# Reading a Nanobody Interface on Rof

The target is Rof, a transcriptional antiterminator from Gammaproteobacteria, known for binding and inhibiting the termination factor Rho. The binder is a nanobody, a single antibody domain that usually grips its target through three loops, CDR1 to CDR3. Residues are numbered sequentially along each chain as shown.

Target, Rof: MNDDSYTPIDCGVHDQLELACMRGLAMRLTTESECLTGVPLTTRTSPERAEWLVFQLASGKREIRLDHIRKLEPLDGRQTSEPIVFAPQR

Starting nanobody: EVQLVESGGGLVQAGDSLRLSCTASGRTSRNRPMAWFRQAPGKEREFVSVILPLVAVTDYADSVRGRFSISADSAKNTVYLQMNSLKPEDTAVYYCAVARPGVRFTSRPPESYEHWGQGTQVTVSS

In silico complex, binder last:
């Protein structure tokens, strides 16, 4: 039970994520188990107070819980903005 | 300079299918949305569909969702619009365009787009 509990992410990282959603650019999303490409759209909060990223893939929308995300980075290769690193320690 | 050329329009009957192509000449970024719009006589241009070619993310106007499909072939610098189950109300000149820099793929106003092609006529008879 406790291992599946939502751990809020750092508020500075959350601010960067919100900005990425406002920009709506193609990005690479890395989780503990997979790497996805698409567009960050918005966040939402579930009734259990966990936060989720709504991420648009070619195949459809996916929702990824924020505490499972390790990194979100631009795809354009120019590195005009820094990757957003989500990896909470502990 | 970027130039867009639409092709594939024509006269068809209701229920038929048609495939439009939009080929870009010159430099375009795959990280900029490309969209189809249409304009019926006496009406303003209206959004039809959009693709972000770099990641193949798409969206559609409600009036065409489920009937039209947008895709891209980056090797040919071409975006396609597959139009199925055509209706007389789909009759219009179809245009393709590239979103201005920094515009999100969810943006629908024509003012967010540039490099408009000359258009291709689609006529659907009943």
């Amino acid at each position: 039970m406790n291992d599946d509990s939502y751990t809020p992410i750092d508020c500075g990282v959350h601010d960067q994520l919100e900005l990425a959603c406002m920009r709506g650019l193609a990005m690479r999303l890395t989780t503990e188990s997979e790497c996805l490409t698409g567009v960050p759209l918005t966040t939402r909060t579930s009734p259990e107070r966990a936060e989720w990223l709504v991420f648009q893939l070619a195949s459809g929308k996916r929702e990824i819980r924020l505490d499972h995300i390790r990194k979100l980075e631009p795809l354009d290769g120019r590195q005009t903005s820094e990757p957003i690193v989500f990896a909470p320690q502990r | 300079e970027v130039q867009l050329v639409e092709s594939g329009g024509g006269l068809v009957q209701a229920g038929d299918s048609l495939r439009l192509s939009c080929t870009a000449s010159g430099r375009t970024s795959r990280n900029r949305p490309m969209a189809w719009f249409r304009q019926a006589p006496g009406k303003e241009r209206e959004f039809v569909s959009v693709i972000l070619p770099l990641v193949a993310v798409t969206d559609y106007a409600d009036s065409v969702r489920g009937r039209f499909s947008i895709s891209a072939d980056s090797a040919k610098n071409t975006v396609y619009l597959q139009m199925n189950s055509l209706k007389p109300e789909d009759t219009a000149v179809y245009y393709c365009a590239v979103a201005r820099p920094g515009v999100r793929f969810t943006s629908r106003p024509p003012e967010s787009y540039e490099h408009w092609g000359q258009g291709t006529q689609v006529t659907v008879s009943s």

The starting nanobody sits where the end of a target helix (Cys21, Met22, Arg23) meets neighboring strands (Thr37, Gly38, Val39, Leu41, Gln56, Leu57) and loops (Ala26, Leu75). Much of this surface is nonpolar. From CDR2, the binder's Leu52 and Val55 pack against Ala26, with Val55 also reaching Thr37 and Gly38; Leu54 meets Leu75, and Val57 lies on Gln56 and Leu57. From CDR3, the binder's Phe105 rests on Val39 and Leu41, while Arg104 packs along Met22 and Arg23 and its side chain hydrogen-bonds to the backbone of Cys21.

Everything below, structures and outcomes alike, was predicted by computer and judged at the modelled interface; nothing was measured. Each round is compared with the working design, which changes only after a predicted gain.

## 1. Asn31→Leu/Val55→Met

This round paired a CDR1 mutation, Asn31→Leu, with a CDR2 mutation, Val55→Met. The result was a large predicted loss, so Asn31 and Val55 stayed. Asn31 had only grazed the target's Ala26 and Asp76, whereas Val55 packed on Ala26, Thr37 and Gly38. With both changed, the nanobody could no longer be placed reliably on Rof. The pair cannot be split, and the old contacts don't say which mutation mattered more.

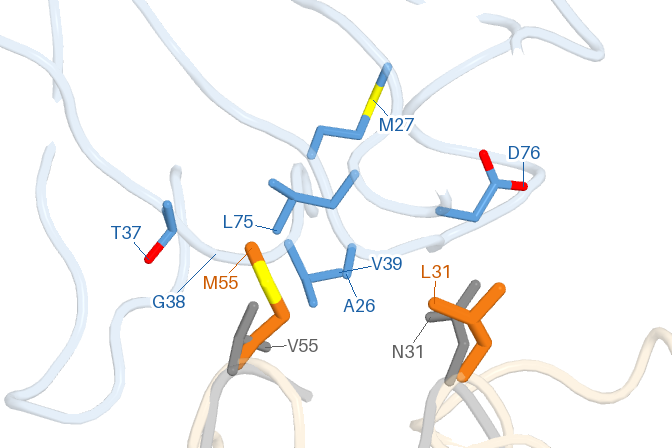
Asn31→Leu and Val55→Met near target residues Ala26, Thr37, Gly38, Val39 and Leu75, with the old side chains in gray, the new ones in orange and the target's residues in blue. Here and below, any dashes link polar atoms that lie close in one sampled model; some don't hold up in repeat predictions, and the text doesn't count them.

## 2. Gly102→Asp

Gly102, in CDR3, became aspartate. This brought a predicted gain, and Asp102 entered the working design. Neither the glycine nor the aspartate made a steady contact with the target, so the contacts leave the improvement unexplained.

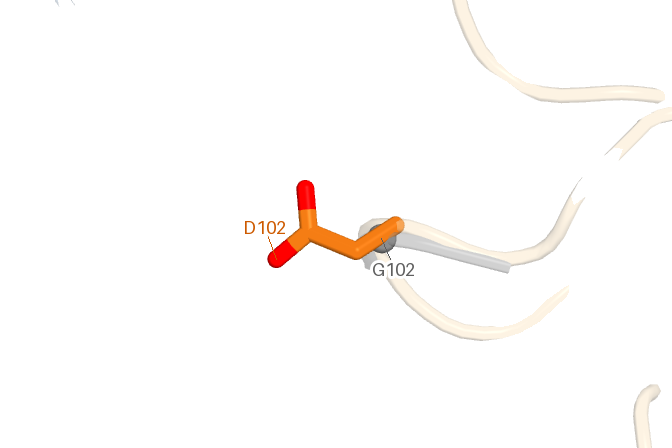
Gly102→Asp in CDR3, with no target residue close enough to be drawn.

## 3. Pro33→Arg/Asp102→Trp

Here Pro33 in CDR1 became arginine while the new Asp102 became tryptophan. The pair gave a predicted gain, and both were carried forward. Arg33 made only light contact with the target's Arg23 and Gly24, where Pro33 had made none. Trp102 packed on Leu19, Met22 and Arg23, probably because its large aromatic surface suits this largely nonpolar patch. Nearby, the binder's Asn31 now packed on Leu25 and Ala26 and hydrogen-bonded through its side chain to Ala26's backbone. Val55 lost Gly38, and Phe105 lost a contact with Gln56. The two mutations share the credit.

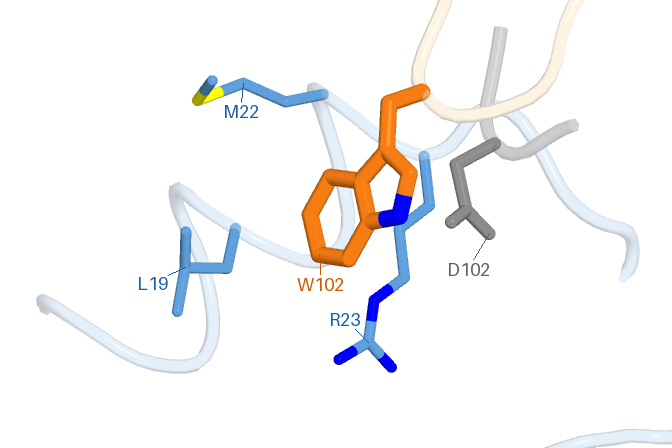
Asp102→Trp beside target residues Leu19, Met22 and Arg23.

## 4. Leu54→Ser

In CDR2, Leu54 was replaced by serine, for a predicted loss; the leucine stayed. Leu54 had packed on the target's Ala26 and Leu75, and Ser54 merely grazed both. A small, polar side chain likely offers too little nonpolar surface to cover these two residues.

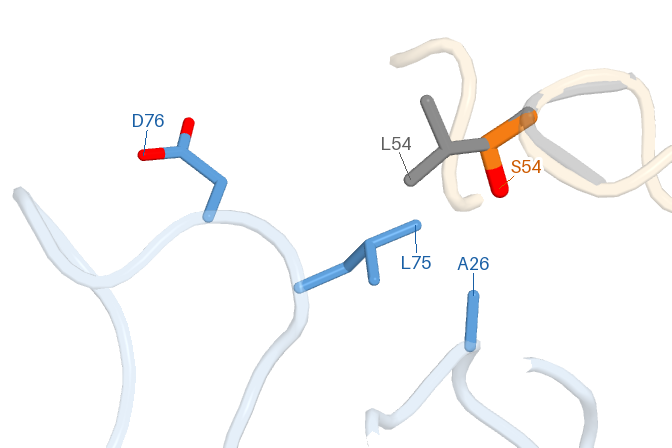
Leu54→Ser near target residues Ala26, Leu75 and Asp76.

## 5. Arg33→Glu

Arg33, recently introduced in CDR1, was switched to glutamate, reversing its charge. A large predicted loss followed, and Arg33 was kept. The arginine had touched the target's Arg23 and Gly24 only lightly; with glutamate, no dependable placement emerged. Simple charge pairing doesn't account for this, since a negative side chain near Arg23 might have been expected to help.

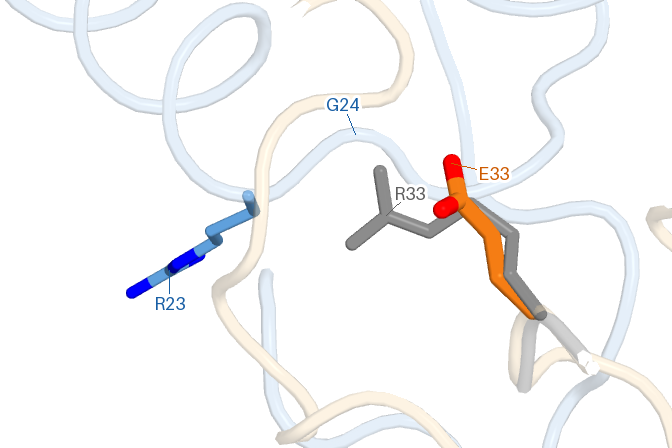
Arg33→Glu near target residues Arg23 and Gly24.

## 6. Phe105→Arg

In CDR3, Phe105 gave way to arginine. The predicted loss was large, and the working design kept its phenylalanine. Phe105 had packed on Val39 and Leu41 of the target, two nonpolar strand residues. Arginine is long enough to reach them but carries a charge, which probably sits poorly against such a surface. The model found no trustworthy binding position.

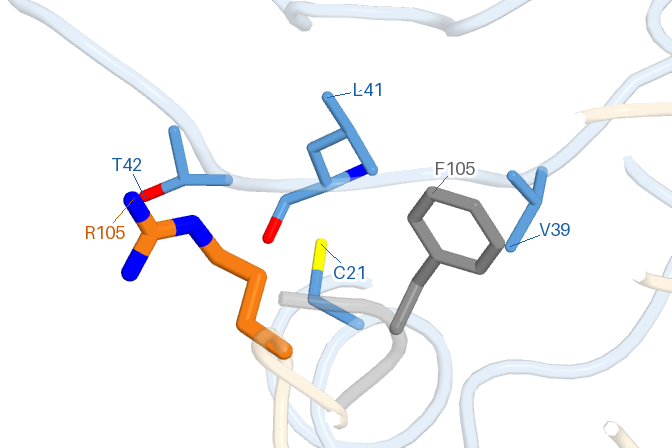
Phe105→Arg near target residues Cys21, Val39, Leu41 and Thr42.

## 7. Phe105→Tyr

The same CDR3 residue, Phe105, was changed to tyrosine, a far gentler swap that keeps the aromatic ring and adds a hydroxyl. Even so, the predicted loss was large, and Phe105 remained. Its packing on the target's Val39 and Leu41 was not reproduced in any reliable pose. One plausible reason is that the added polar group is poorly tolerated at this nonpolar spot.

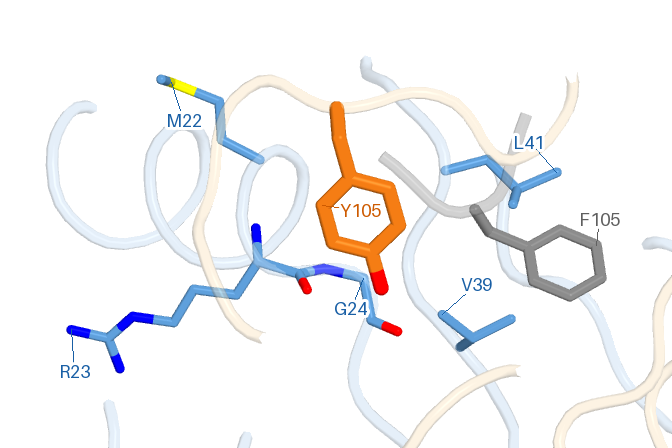
Phe105→Tyr near target residues Met22, Arg23, Gly24, Val39 and Leu41.

## 8. Thr106→Lys

Next door in CDR3, Thr106 became lysine. It was a predicted loss, so the threonine stayed. By contact alone the lysine looked stronger: Thr106 had only brushed the target's Leu41, while Lys106 packed on it. But the new side chain also brought its positive charge close to the target's Lys61, and that repulsion may have outweighed the added packing.

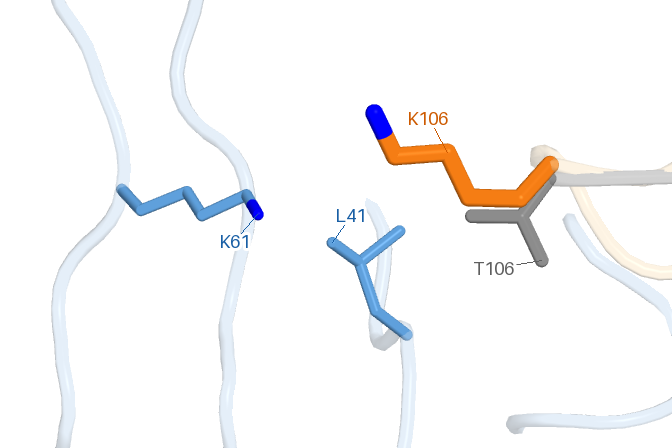
Thr106→Lys near target residues Leu41 and Lys61.

## 9. Phe105→Ala

Phe105 was cut back to alanine, which is nonpolar but small. This too was a large predicted loss, leaving Phe105 in place. The ring's packing on the target's Val39 and Leu41 disappeared, along with any confident placement of the nanobody. Because alanine adds no polarity or charge, missing bulk is the likeliest explanation.

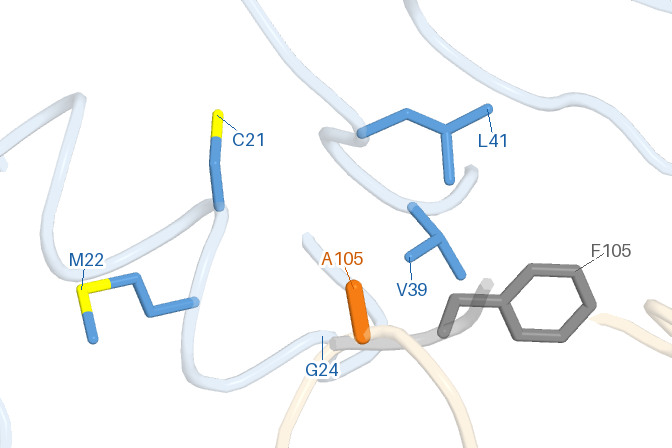
Phe105→Ala near target residues Cys21, Met22, Gly24, Val39 and Leu41.

## 10. Phe105→Ser

Serine, both small and polar, replaced Phe105 in this round. Once more the predicted loss was large, and the phenylalanine was retained. Serine can supply neither the bulk nor the nonpolar surface that Phe105 laid over the target's Val39 and Leu41, and the complex again lacked a believable pose.

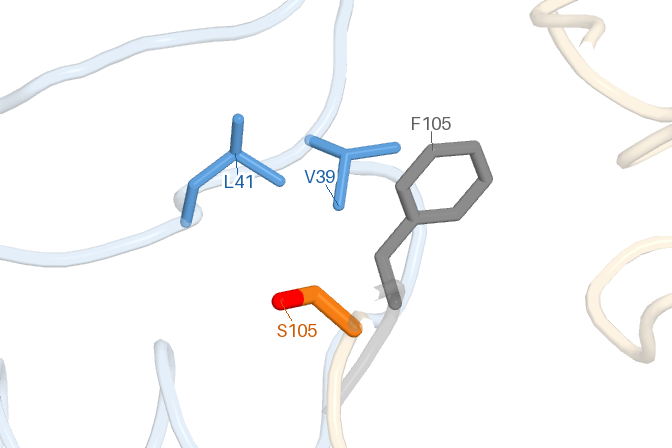
Phe105→Ser near target residues Val39 and Leu41.

## 11. Leu52→Phe/Leu54→Lys

Two CDR2 leucines changed together, Leu52 to phenylalanine and Leu54 to lysine. The outcome was a large predicted loss; both leucines stayed. Leu52 had packed on the target's Ala26 and Val39, Leu54 on Ala26 and Leu75, and neither set of contacts survived in a reliable model. A charged lysine in place of nonpolar Leu54 may have hurt, but the larger ring at 52 cannot be cleared.

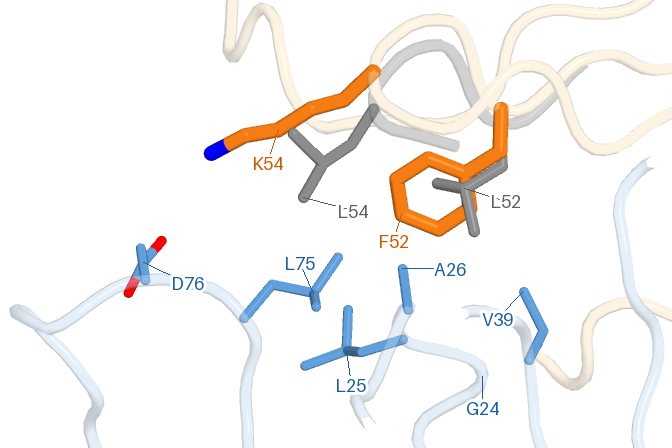
Leu52→Phe and Leu54→Lys near target residues Gly24, Leu25, Ala26, Val39, Leu75 and Asp76.

## 12. Leu52→Met/Thr106→Val

This round joined Leu52→Met in CDR2 with Thr106→Val in CDR3. Together they produced a predicted loss, and neither was kept. Yet the contacts grew: Met52 held Ala26 and Val39 and added Leu25, Val106 packed on Leu41 where Thr106 had only brushed it, and the binder's Val57 gained Val39. One possible cost is that the binder's Arg27 now lay close to the target's Arg78, placing like charges together.

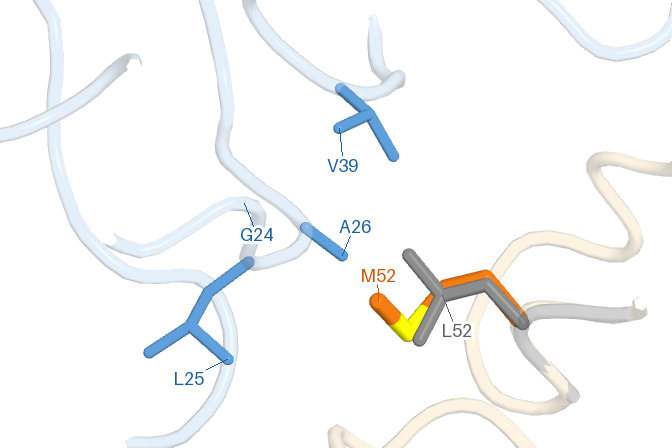
Leu52→Met near target residues Gly24, Leu25, Ala26 and Val39.

## 13. Arg33→Ser

Arg33 in CDR1 became serine, short and uncharged. That meant a predicted loss, and the arginine stayed. Its light touch on the target's Arg23 and Gly24 vanished. The binder's Asn31 also lost its packing on Leu25 and Ala26 and its hydrogen bond to Ala26's backbone, while Val55 picked up Gly38. The lost Asn31 contacts may explain the result better than Arg33's own slight ones.

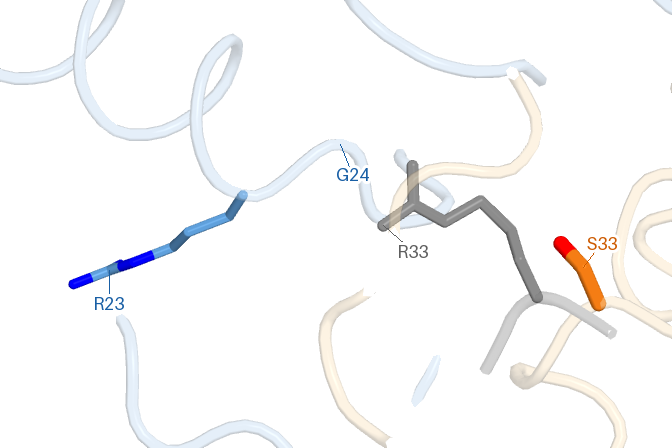
Arg33→Ser near target residues Arg23 and Gly24.

## 14. Val57→Asn/Trp102→Val

Val57 in CDR2 became asparagine, and Trp102 in CDR3 became valine. The predicted loss was large, so Val57 and Trp102 both remained. Val57 had packed on the target's Gln56 and Leu57, and Trp102 on Leu19, Met22 and Arg23. No confident arrangement was left to compare. Valine has much less surface than tryptophan, and asparagine is more polar than valine; either change could have contributed.

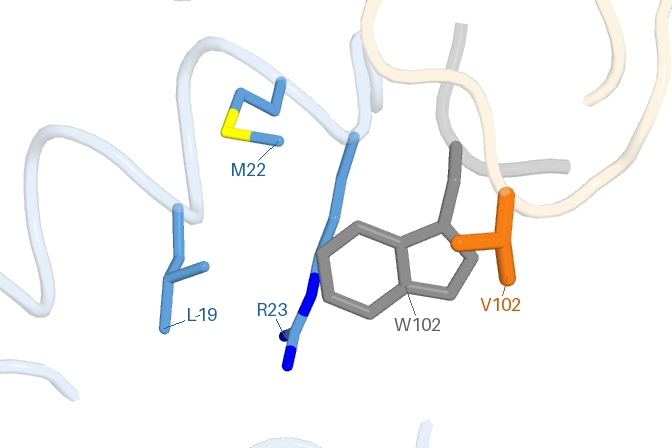
Trp102→Val near target residues Leu19, Met22 and Arg23.

## 15. Leu52→Ile

In CDR2, Leu52 was exchanged for isoleucine, an equally nonpolar side chain of the same size but different branching. It gave a predicted gain, and Ile52 was carried forward. Ile52 kept Val39 but gave up Ala26, which the binder's Leu54 also lost. In return, Val55 packed on Thr37, and Val57 reached Val39 and Ala58. The improvement may therefore come from how the neighboring valines settled rather than from residue 52 itself.

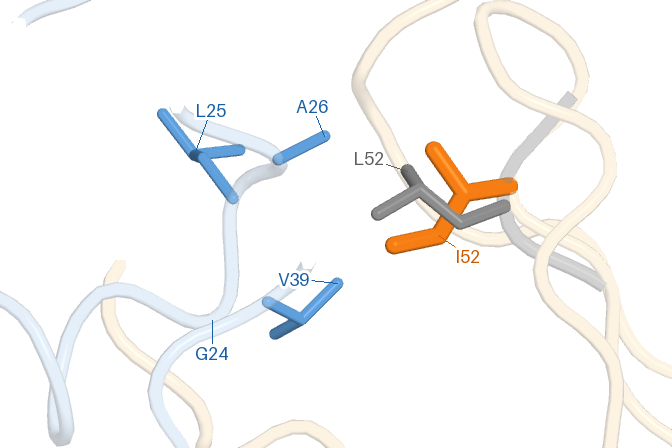
Leu52→Ile near target residues Gly24, Leu25, Ala26 and Val39.

## 16. Val103→Thr

Val103, in CDR3, became threonine. This was a predicted gain, and Thr103 joined the working design. The residue's backbone hydrogen-bonded with the backbone of the target's Met22 both before and after. The only new contact was elsewhere, where Ile52 packed on Ala26 again, so the contacts explain the gain only in part, if at all.

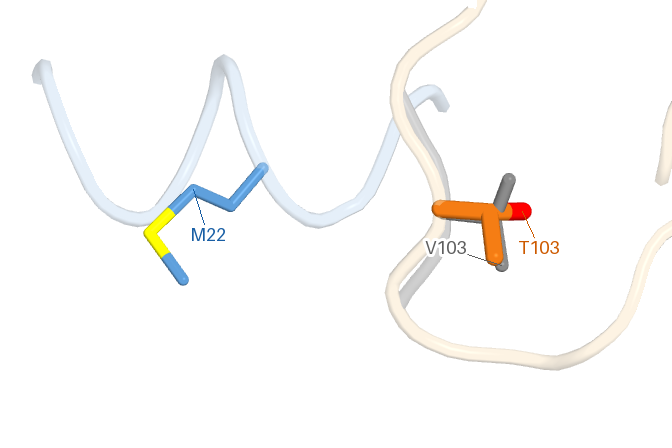
Val103→Thr near target residue Met22.

## 17. Trp102→Gly/Thr103→Val

Trp102 was reduced to glycine, and Thr103 was returned to valine. The outcome was a predicted loss, and both residues were kept. The backbone hydrogen bond between residue 103 and the target's Met22 persisted. Residue 102, however, lost Leu19 and only skimmed Met22 and Arg23, as expected when glycine has no side chain to pack. That makes the missing tryptophan a likely contributor, though the pair was not separated.

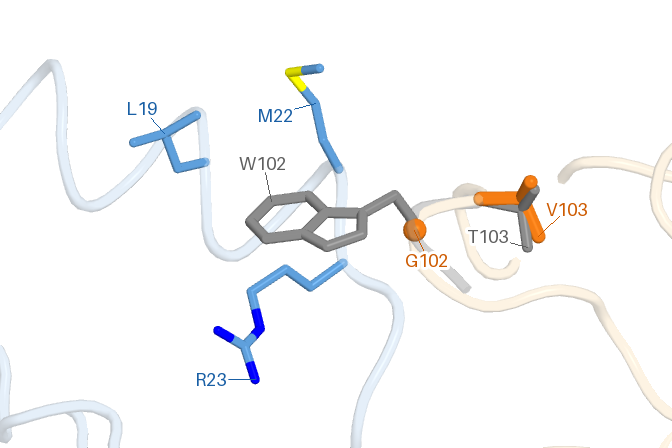
Trp102→Gly and Thr103→Val near target residues Leu19, Met22 and Arg23.

## The final design

The best design overall is the one reached in round 16. It differs from the start by Pro33→Arg, Leu52→Ile, Gly102→Trp and Val103→Thr, and together these amount to a large predicted gain.

Final nanobody: EVQLVESGGGLVQAGDSLRLSCTASGRTSRNRRMAWFRQAPGKEREFVSVIIPLVAVTDYADSVRGRFSISADSAKNTVYLQMNSLKPEDTAVYYCAVARPWTRFTSRPPESYEHWGQGTQVTVSS

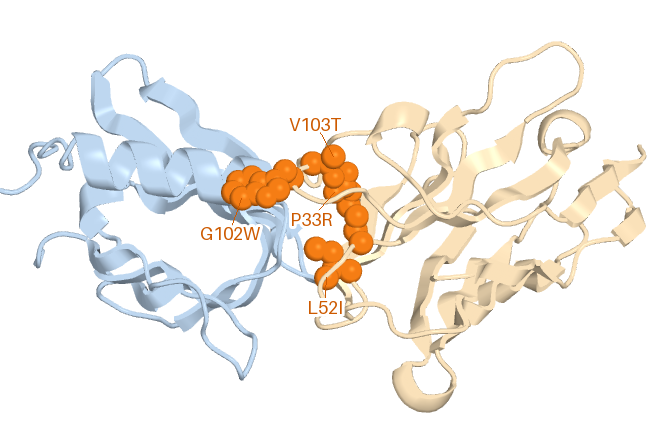
The whole final complex, with the target in pale blue, the binder in pale orange and the side chains that differ from the start as orange spheres.

## What this target wants from a binder

The predictions favor a nonpolar core with a few polar contacts around it. Position 105 is the clearest case: phenylalanine over Rof's Val39 and Leu41 outranked arginine, tyrosine, alanine and serine, so the site seems to need a side chain both bulky and free of polar groups.

At 102, the predictions favor tryptophan against Leu19, Met22 and Arg23, although every mutation to or from it came with a partner. In CDR2, they favor isoleucine over leucine at 52, and leucine over serine at 54. Valines at 55 and 57 fit the nonpolar pattern, but each was changed only alongside another residue.

In CDR1, arginine at 33 outranked glutamate and serine for reasons its light contacts don't settle. Asn31 is worth keeping for its contacts with Leu25 and Ala26, though it was never tested alone. At 103, threonine was favored over valine, while the backbone bond to Met22 was present with either. Arg104, never varied, ends up packing on Met22, with its side chain hydrogen-bonded to Leu41's backbone.

What to avoid, on these predictions, is polarity or lost bulk at 105, a small polar residue at 54, and a lysine at 106, near the target's Lys61. More contact did not always mean a better prediction: rounds 8 and 12 both added packing and still lost ground.